Q: How does a nanobody grip a site where greasy side chains lie among acids and bases? It has to cover the former without stranding the charges of the latter. The target is an HxlR family transcriptional regulator from Methanobrevibacter.

Target: MNTYSKCPIDLVVRLFKKKWVIEILRDLFFGKSRFSEFKQGKPNLSNKVLSNCLKAMEKDGLIKRISDRYERDVEYILTKKGQALNKIVYELAMFSIDEDLGDTKFNEETKGKMKRSFKDKLLFK

Starting nanobody: DVQLQASGGGSVQAGGSLRLSCVASQNIRTIELMGWYRQVPGSQRERVALISKVQIYYAGSVEGRFTISRDNAKNSIYLQMNNLKPEDSAVYYCRANMGRSYWGQGTQVTVSS

Structure prediction before any mutation:
Amino acid sequence: MNTYSKCPIDLVVRLFKKKWVIEILRDLFFGKSRFSEFKQGKPNLSNKVLSNCLKAMEKDGLIKRISDRYERDVEYILTKKGQALNKIVYELAMFSIDEDLGDTKFNEETKGKMKRSFKDKLLFK
Amino acid sequence: DVQLQASGGGSVQAGGSLRLSCVASQNIRTIELMGWYRQVPGSQRERVALISKVQIYYAGSVEGRFTISRDNAKNSIYLQMNNLKPEDSAVYYCRANMGRSYWGQGTQVTVSS
Repeated sequence: MNTYSKCPIDLVVRLFKKKWVIEILRDLFFGKSRFSEFKQGKPNLSNKVLSNCLKAMEKDGLIKRISDRYERDVEYILTKKGQALNKIVYELAMFSIDEDLGDTKFNEETKGKMKRSFKDKLLFK
Repeated sequence: DVQLQASGGGSVQAGGSLRLSCVASQNIRTIELMGWYRQVPGSQRERVALISKVQIYYAGSVEGRFTISRDNAKNSIYLQMNNLKPEDSAVYYCRANMGRSYWGQGTQVTVSS
């Protein structure tokens, strides 16, 4: 990493360079906190890749790993810094919905329901 | 050491409600994570709901029906359980994490058809 200052956008982009960081943040905002839950719906996400991603997110101060002394009932939770990314994740979802980035075109009623769900999870905490 | 006392379990019919309470022996303002887990005999303990200083987490099976809350003045957390289903029957345990995890005694919840 360079030792001199960079544009603030470049600095924040580094938080997202590892694959899956944004998807795991979405999952955390939707109330998932366990390793097995992050794997749900991600068939190409190996245990090793997920472990490395979570370690990187913890190193960056976005999450904290909570365990007991016997390494049981491990949870990953958002830090204050990680929680502060809520509006960025929200705006990613809004852009995706408004621009119809998926293969399926949604009608306005469905888009409205999707937008309310993201608003409830990301903005009303 | 933090001691946790869970209460409020009982028997109800499906569709009913119960409210669990967990009282901590220390000021919960300093506790980074508290919450509820449940266990059916022969199964792993399942996370139900967690509350941190910045976020609430729910298992998908209980979201929309259960609400976790905190009362700092009473050093307590609560789990309001609405629209209960037979599959919610379990022993419910309170957890607090501050440096390490502390667990309360279980309280039985039984939901009949």

A: The structures and binding changes here are all computed predictions, not observations. Numbering is sequential along each chain and follows no antibody scheme. Each step mutates the incumbent, the best binder so far.

Q: What would you expect from Y57F+R95K+S101R? Binder Y57 lies against target G31, S33 and I77 and hydrogen-bonds to L78's backbone. R95 bonds to target D73's backbone, and S101 touches target D68.

A: Expect much weaker binding. No reliable binding arrangement emerges, so the contacts cannot assign blame.

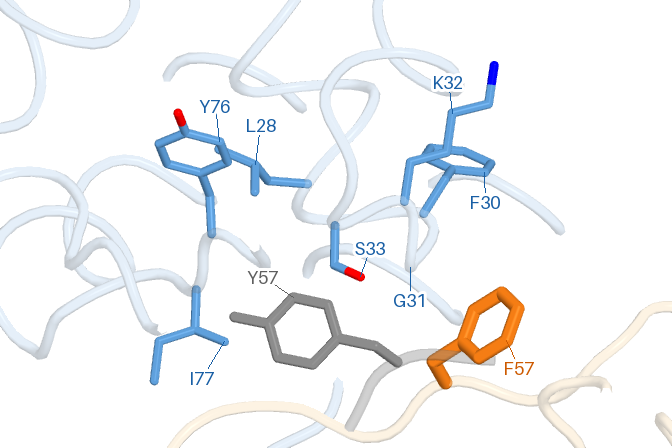
Y57F near target G31, S33 and I77, with the old side chain gray, the new one orange and target residues blue. These views use one predicted model apiece and draw its polar contacts as dashes; the text follows the consensus of the predictions, so the two can differ.

Q: Is L50H+V54S+Q55V an upgrade? In CDR2, L50 rests on target E75, and V54 on target L78, K80 and Q83. Q55 touches target L78 and bonds to F29's backbone.

A: No, a large predicted downgrade. H50 bonds to target G31's backbone, while S54 and V55 meet target K125 and F29. The binder shifts: its R95 pairs with target E75, but its L33 loses target I66 and its Y37 loses D73 and E75, probably a poor trade.

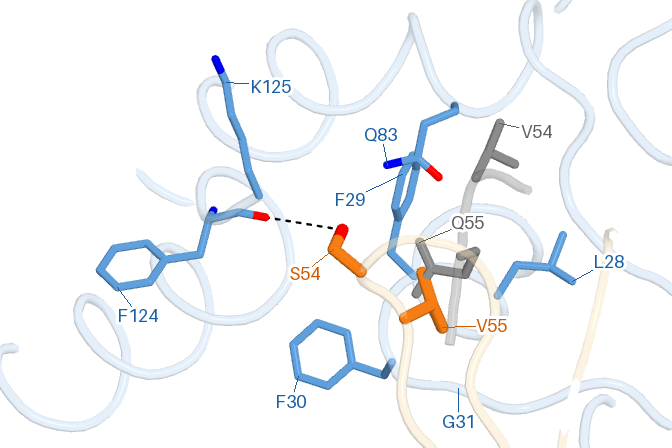
Q55V and V54S near target F29, Q83 and K125.

Q: Tell me whether L33F+Y58W+R95E improves affinity. L33, in CDR1, covers target I66 and I77, Y58 grazes target G31, and R95 bonds to target D73's backbone.

A: No, predicted affinity drops sharply, and placement becomes uncertain. Glutamate may repel D73, though its effect is not isolated.

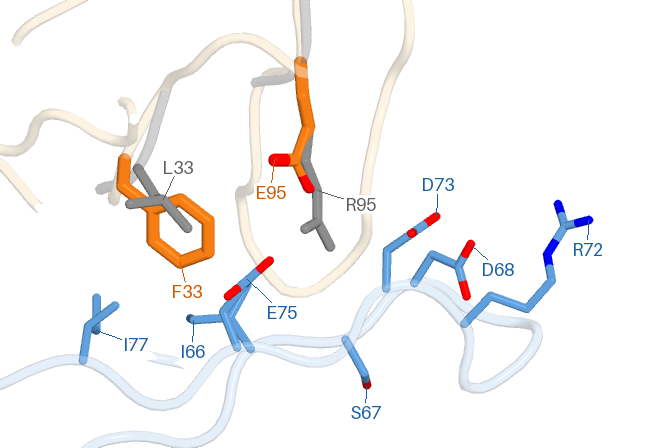
L33F and R95E, overlaid on the incumbent's pose, near target I66, D73 and I77.

Q: Does binding survive R95K+S101E intact? These CDR3 positions contact target D73's backbone and D68, respectively.

A: Yes, and it is predicted to improve, making this the incumbent. K95 forms a salt bridge with target D73, and E101 with target R69. Together these plausibly outweigh E101's closeness to acidic D68 and the loss of D73 contacts from binder R45 and W103.

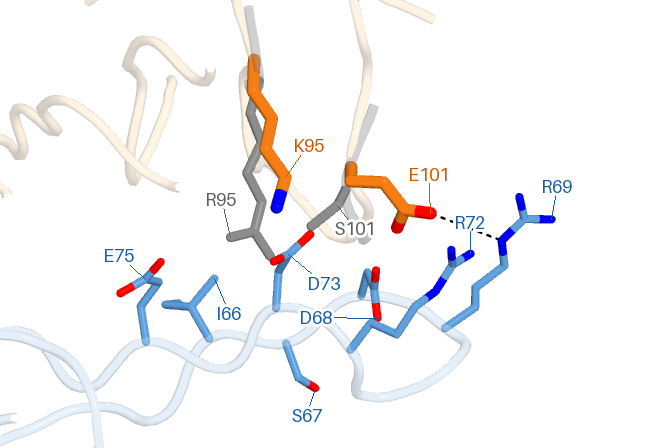
R95K and S101E near target D68, R69 and D73.

Q: What would you expect from L50S, replacing the leucine against target E75?

A: Expect far weaker binding, with no dependable pose. This incumbent may need leucine's packing to stay seated.

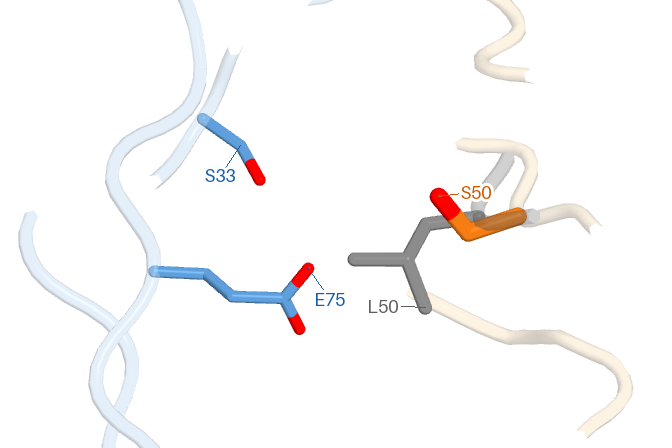
L50S near target S33 and E75.

Q: Is S52F+Y57R+N97R an upgrade? S52 brushes target I77, Y57 spans target G31, S33, I77 and L78, and N97 leans on target I66.

A: No, a steep computed downgrade, without a clear docking position. Crowding or loss of the aromatic ring could be responsible.

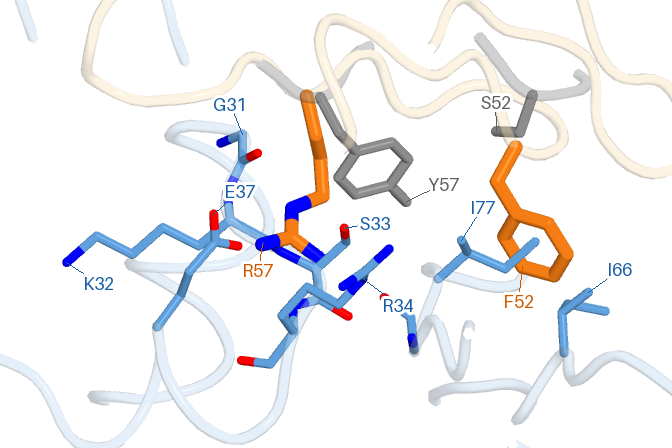
Y57R and S52F, overlaid on the incumbent's pose, near target G31, S33 and I77.

Q: Does L33K+K95R+R100Y improve affinity? L33 covers target I66, E75 and I77, K95 pairs with target D73, and R100 sits near the like-charged target R69.

A: No, modelled affinity falls greatly and the pose is unresolved. Putting lysine's charge against two isoleucines is one suspect.

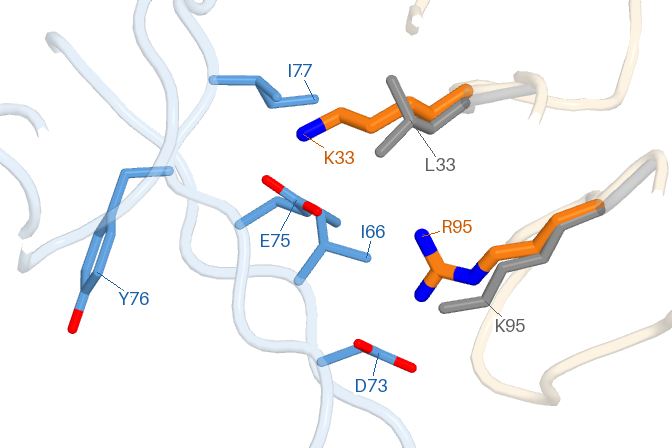
L33K and K95R, overlaid on the incumbent's pose, near target I66, D73 and I77.

Q: Does binding survive R29E+Q55A+I56S? R29 has no steady partner, Q55 contacts target L78 and F29's backbone, and I56 skims target G31.

A: Yes, predicted binding improves, and this becomes the incumbent. E29 finds no lasting partner, A55 grazes target L78 and Q83, and S56 still skims G31. Binder V54 loses L78. These contacts do not explain the gain.

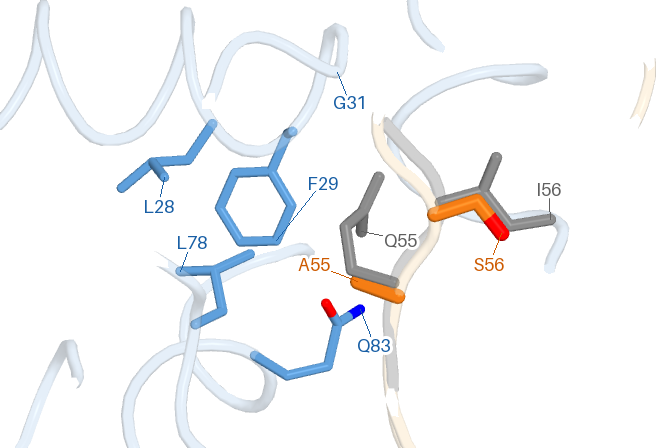
Q55A and I56S near target F29, G31 and L78.

Q: What would you expect from V54I? The valine now touches target K80 and Q83.

A: Expect roughly unchanged binding, so the incumbent stays. Isoleucine meets target T79 instead, apparently an even exchange.

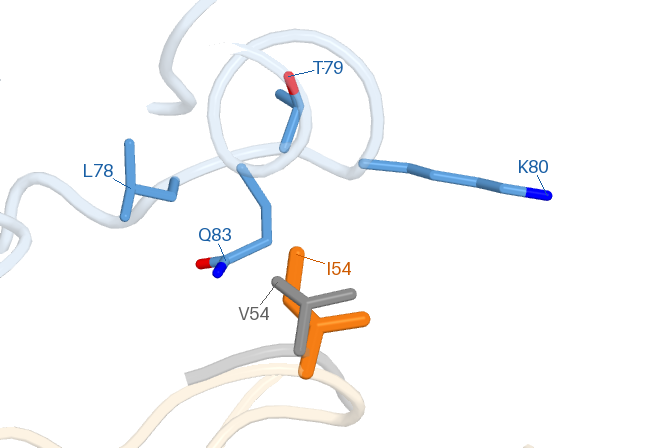
V54I near target T79, K80 and Q83.

Q: Is A55L an upgrade? The alanine scarcely reaches target L78 and Q83.

A: No, a large predicted downgrade, although leucine settles against target F29 and L78, and binder V54 regains L78. Bulk here may strain CDR2, but the contacts show no cause.

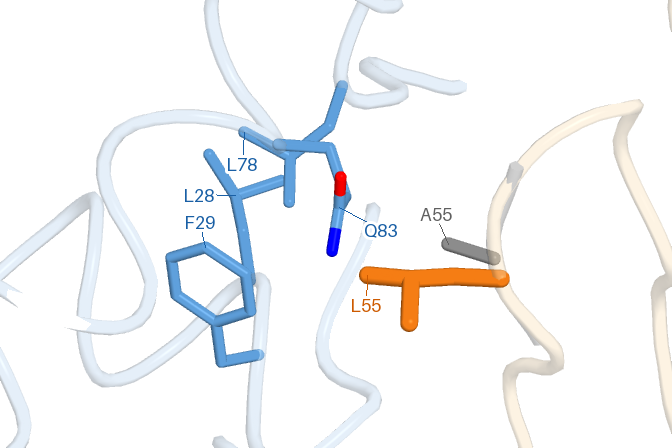
A55L near target F29, L78 and Q83.

Q: Tell me whether S56I+M98E+E101T improves affinity. S56 grazes target G31, M98 has no steady contact, and E101 touches target D68 and pairs with R69.

A: No, computed affinity drops steeply. I56 and T101 merely brush target K125 and D68, E98 stays unengaged, and binder V54 regains target L78. Losing the R69 salt bridge probably contributes.

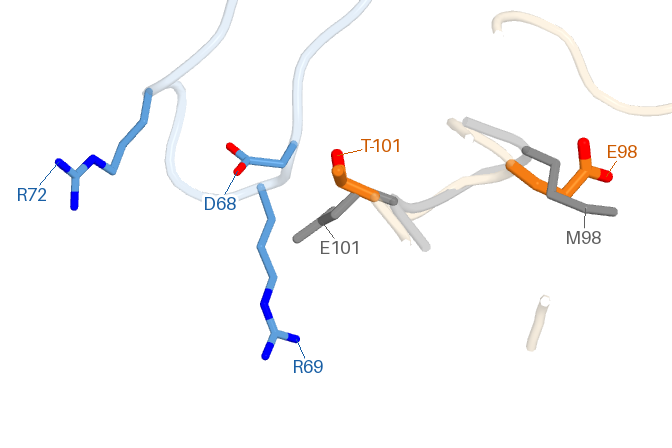
E101T and M98E near target D68, R69 and R72.

Q: Does binding survive V54L+Y57F+K95H? V54 touches target K80 and Q83, Y57 spans target G31, S33, I77 and L78, and K95 now bridges target D68 and D73.

A: No, it is predicted to weaken severely, leaving no trustworthy pose. Phenylalanine lacks tyrosine's hydroxyl and histidine is mostly neutral; either could matter.

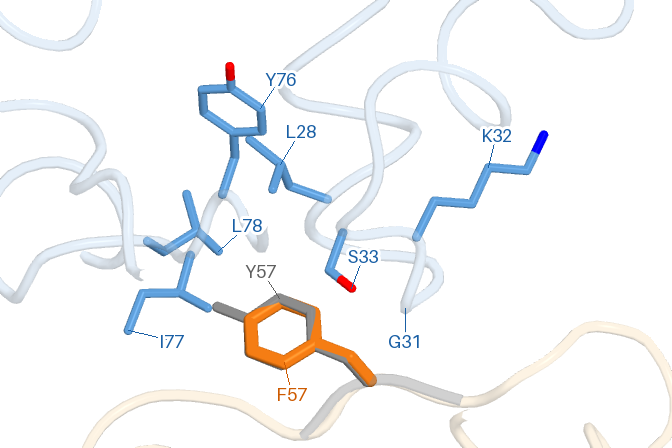
Y57F, overlaid on the incumbent's pose, near target G31, I77 and L78.

Q: What would you expect from L50S on the current incumbent? L50 still rests on target E75.

A: Expect stronger binding, probably; this is the new incumbent. S50 hydrogen-bonds to E75, and binder Y37 gains a hydrogen bond to target D73. The same mutation fares far worse without R29E+Q55A+I56S, so that trio may let CDR2 sit where serine can reach the carboxylate.

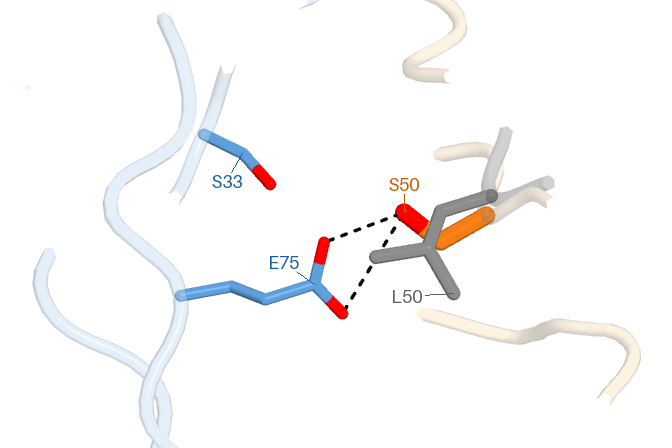
L50S beside target S33 and E75.

Q: Is S52R+A59G an upgrade? S52 lightly touches target I77 and L78, and A59 grazes target E37.

A: No, a major modelled downgrade, with placement uncertain. Arginine may crowd a nonpolar spot, or glycine may loosen the backbone.

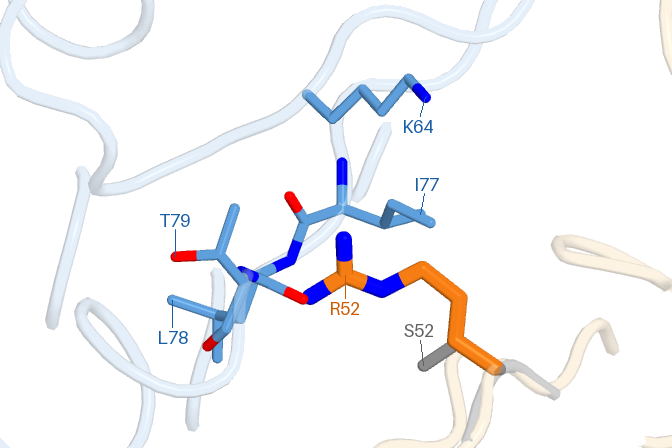
S52R, overlaid on the incumbent's pose, near target I77 and L78.

Q: Does Y57W improve affinity? The tyrosine lies against target G31, S33 and I77 and bonds to L78's backbone.

A: No, predicted affinity plunges, and no convincing pose remains. Aromatic character alone seems insufficient; tyrosine's size or hydroxyl probably matters.

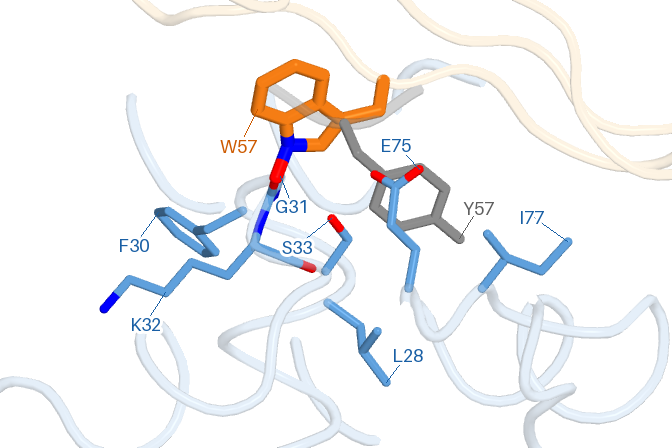
Y57W near target G31, S33 and I77.

Q: Does binding survive Y57D+K95R+G99F? Y57 holds those same contacts, K95 bridges target D68 and D73, and G99 has no regular partner.

A: No, computed binding is far weaker, with no settled geometry. Removing the tyrosine is a plausible cause, though three mutations share the result.

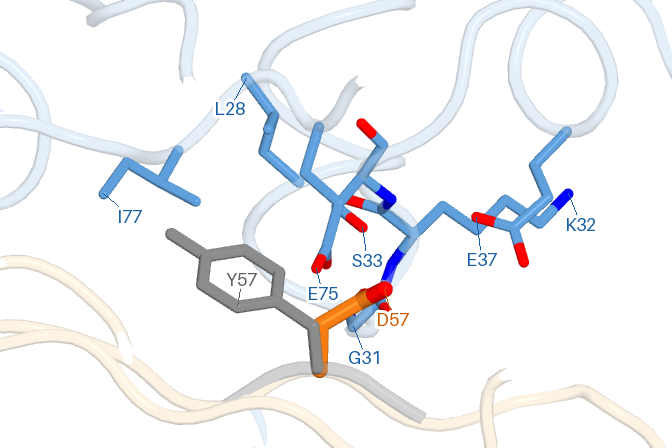
Y57D, overlaid on the incumbent's pose, near target G31, S33 and I77.

Q: What would you expect from L33N, replacing the leucine over target I66, E75 and I77?

A: Expect much weaker binding. N33 hydrogen-bonds to E75, and binder N97 swaps its bond with target D68 for S67's backbone. Binder K95 loses D68, and binder E32 loses packing against target K64. The new bonds apparently cannot make up for these losses and leucine's nonpolar cover.

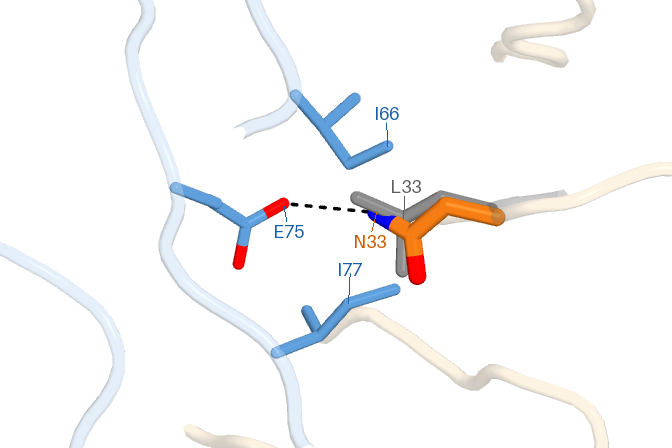
L33N near target I66, E75 and I77.

Q: Is E32Q+A55E+E101M an upgrade? E32 pairs with target K64 and touches I66, A55 brushes target L78 and Q83, and E101 touches target D68 and grips R69's side chain and backbone.

A: No, a large predicted downgrade, lacking a reliable pose. Neutralizing two salt-bridging acids may be the cost, as may enlarging position 55.

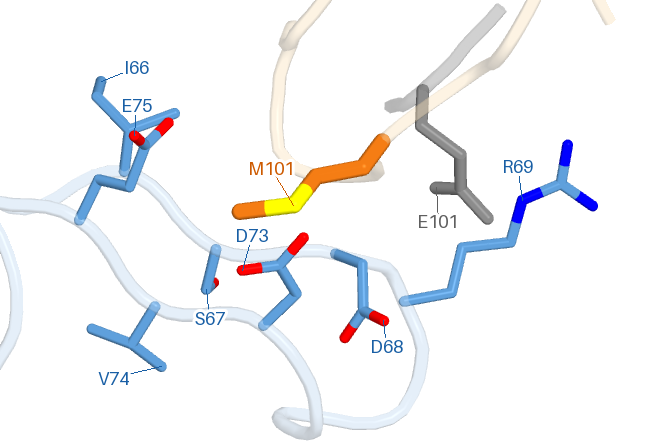
E101M near target D68 and R69.

Q: Tell me whether L33K alone improves affinity. The leucine still covers target I66, E75 and I77.

A: No, modelled affinity drops heavily and docking is unresolved. As with asparagine, a polar group probably suits the isoleucines poorly, even with E75 nearby.

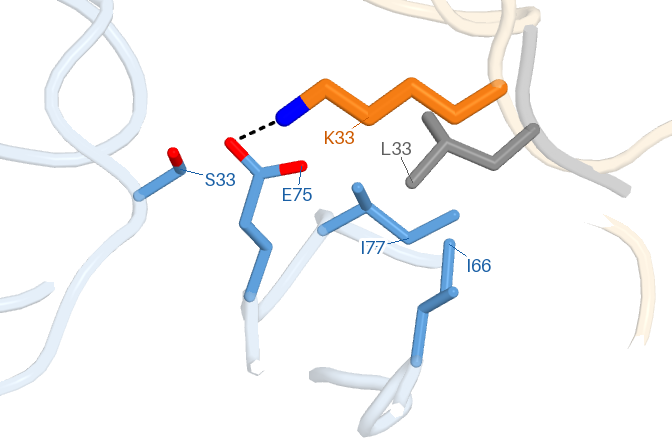
L33K near target I66, E75 and I77.

Q: Which design comes out best?

A: The one carrying R29E+L50S+Q55A+I56S+R95K+S101E. It is predicted to bind far better than the start, with a confidently modelled interface.

Final sequence: DVQLQASGGGSVQAGGSLRLSCVASQNIETIELMGWYRQVPGSQRERVASISKVASYYAGSVEGRFTISRDNAKNSIYLQMNNLKPEDSAVYYCKANMGREYWGQGTQVTVSS

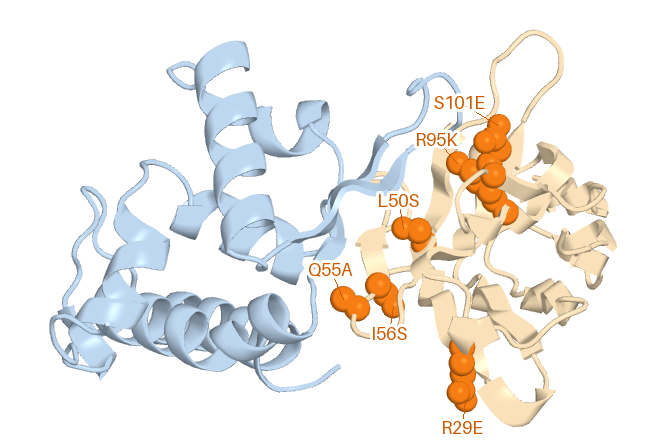
The whole final complex, with the target pale blue, the binder pale orange and side chains that differ from the start as orange spheres.

Q: What does this target want from a binder?

A: The predictions favor nonpolar cover for the target's strands, ringed by matched charges. Single mutations most clearly support binder L33, over target I66 and I77, and binder Y57, which combines ring packing with a bond to target L78's backbone. Around them, binder E32 pairs with target K64, K95 with target D68 and D73, and E101 with target R69. In the framework, R47 bridges target E37 and E75, and E63 target K121. None of these charges is tested alone.

In CDR2, the predictions favor small alanine at binder position 55 and accept valine or isoleucine at 54. They prefer a hydrogen-bonding serine at 50, but only in the design carrying R29E+Q55A+I56S. They argue against polar or charged residues at 33, replacing Y57, enlarging A55 just to add contact and, less certainly, removing the salt bridges.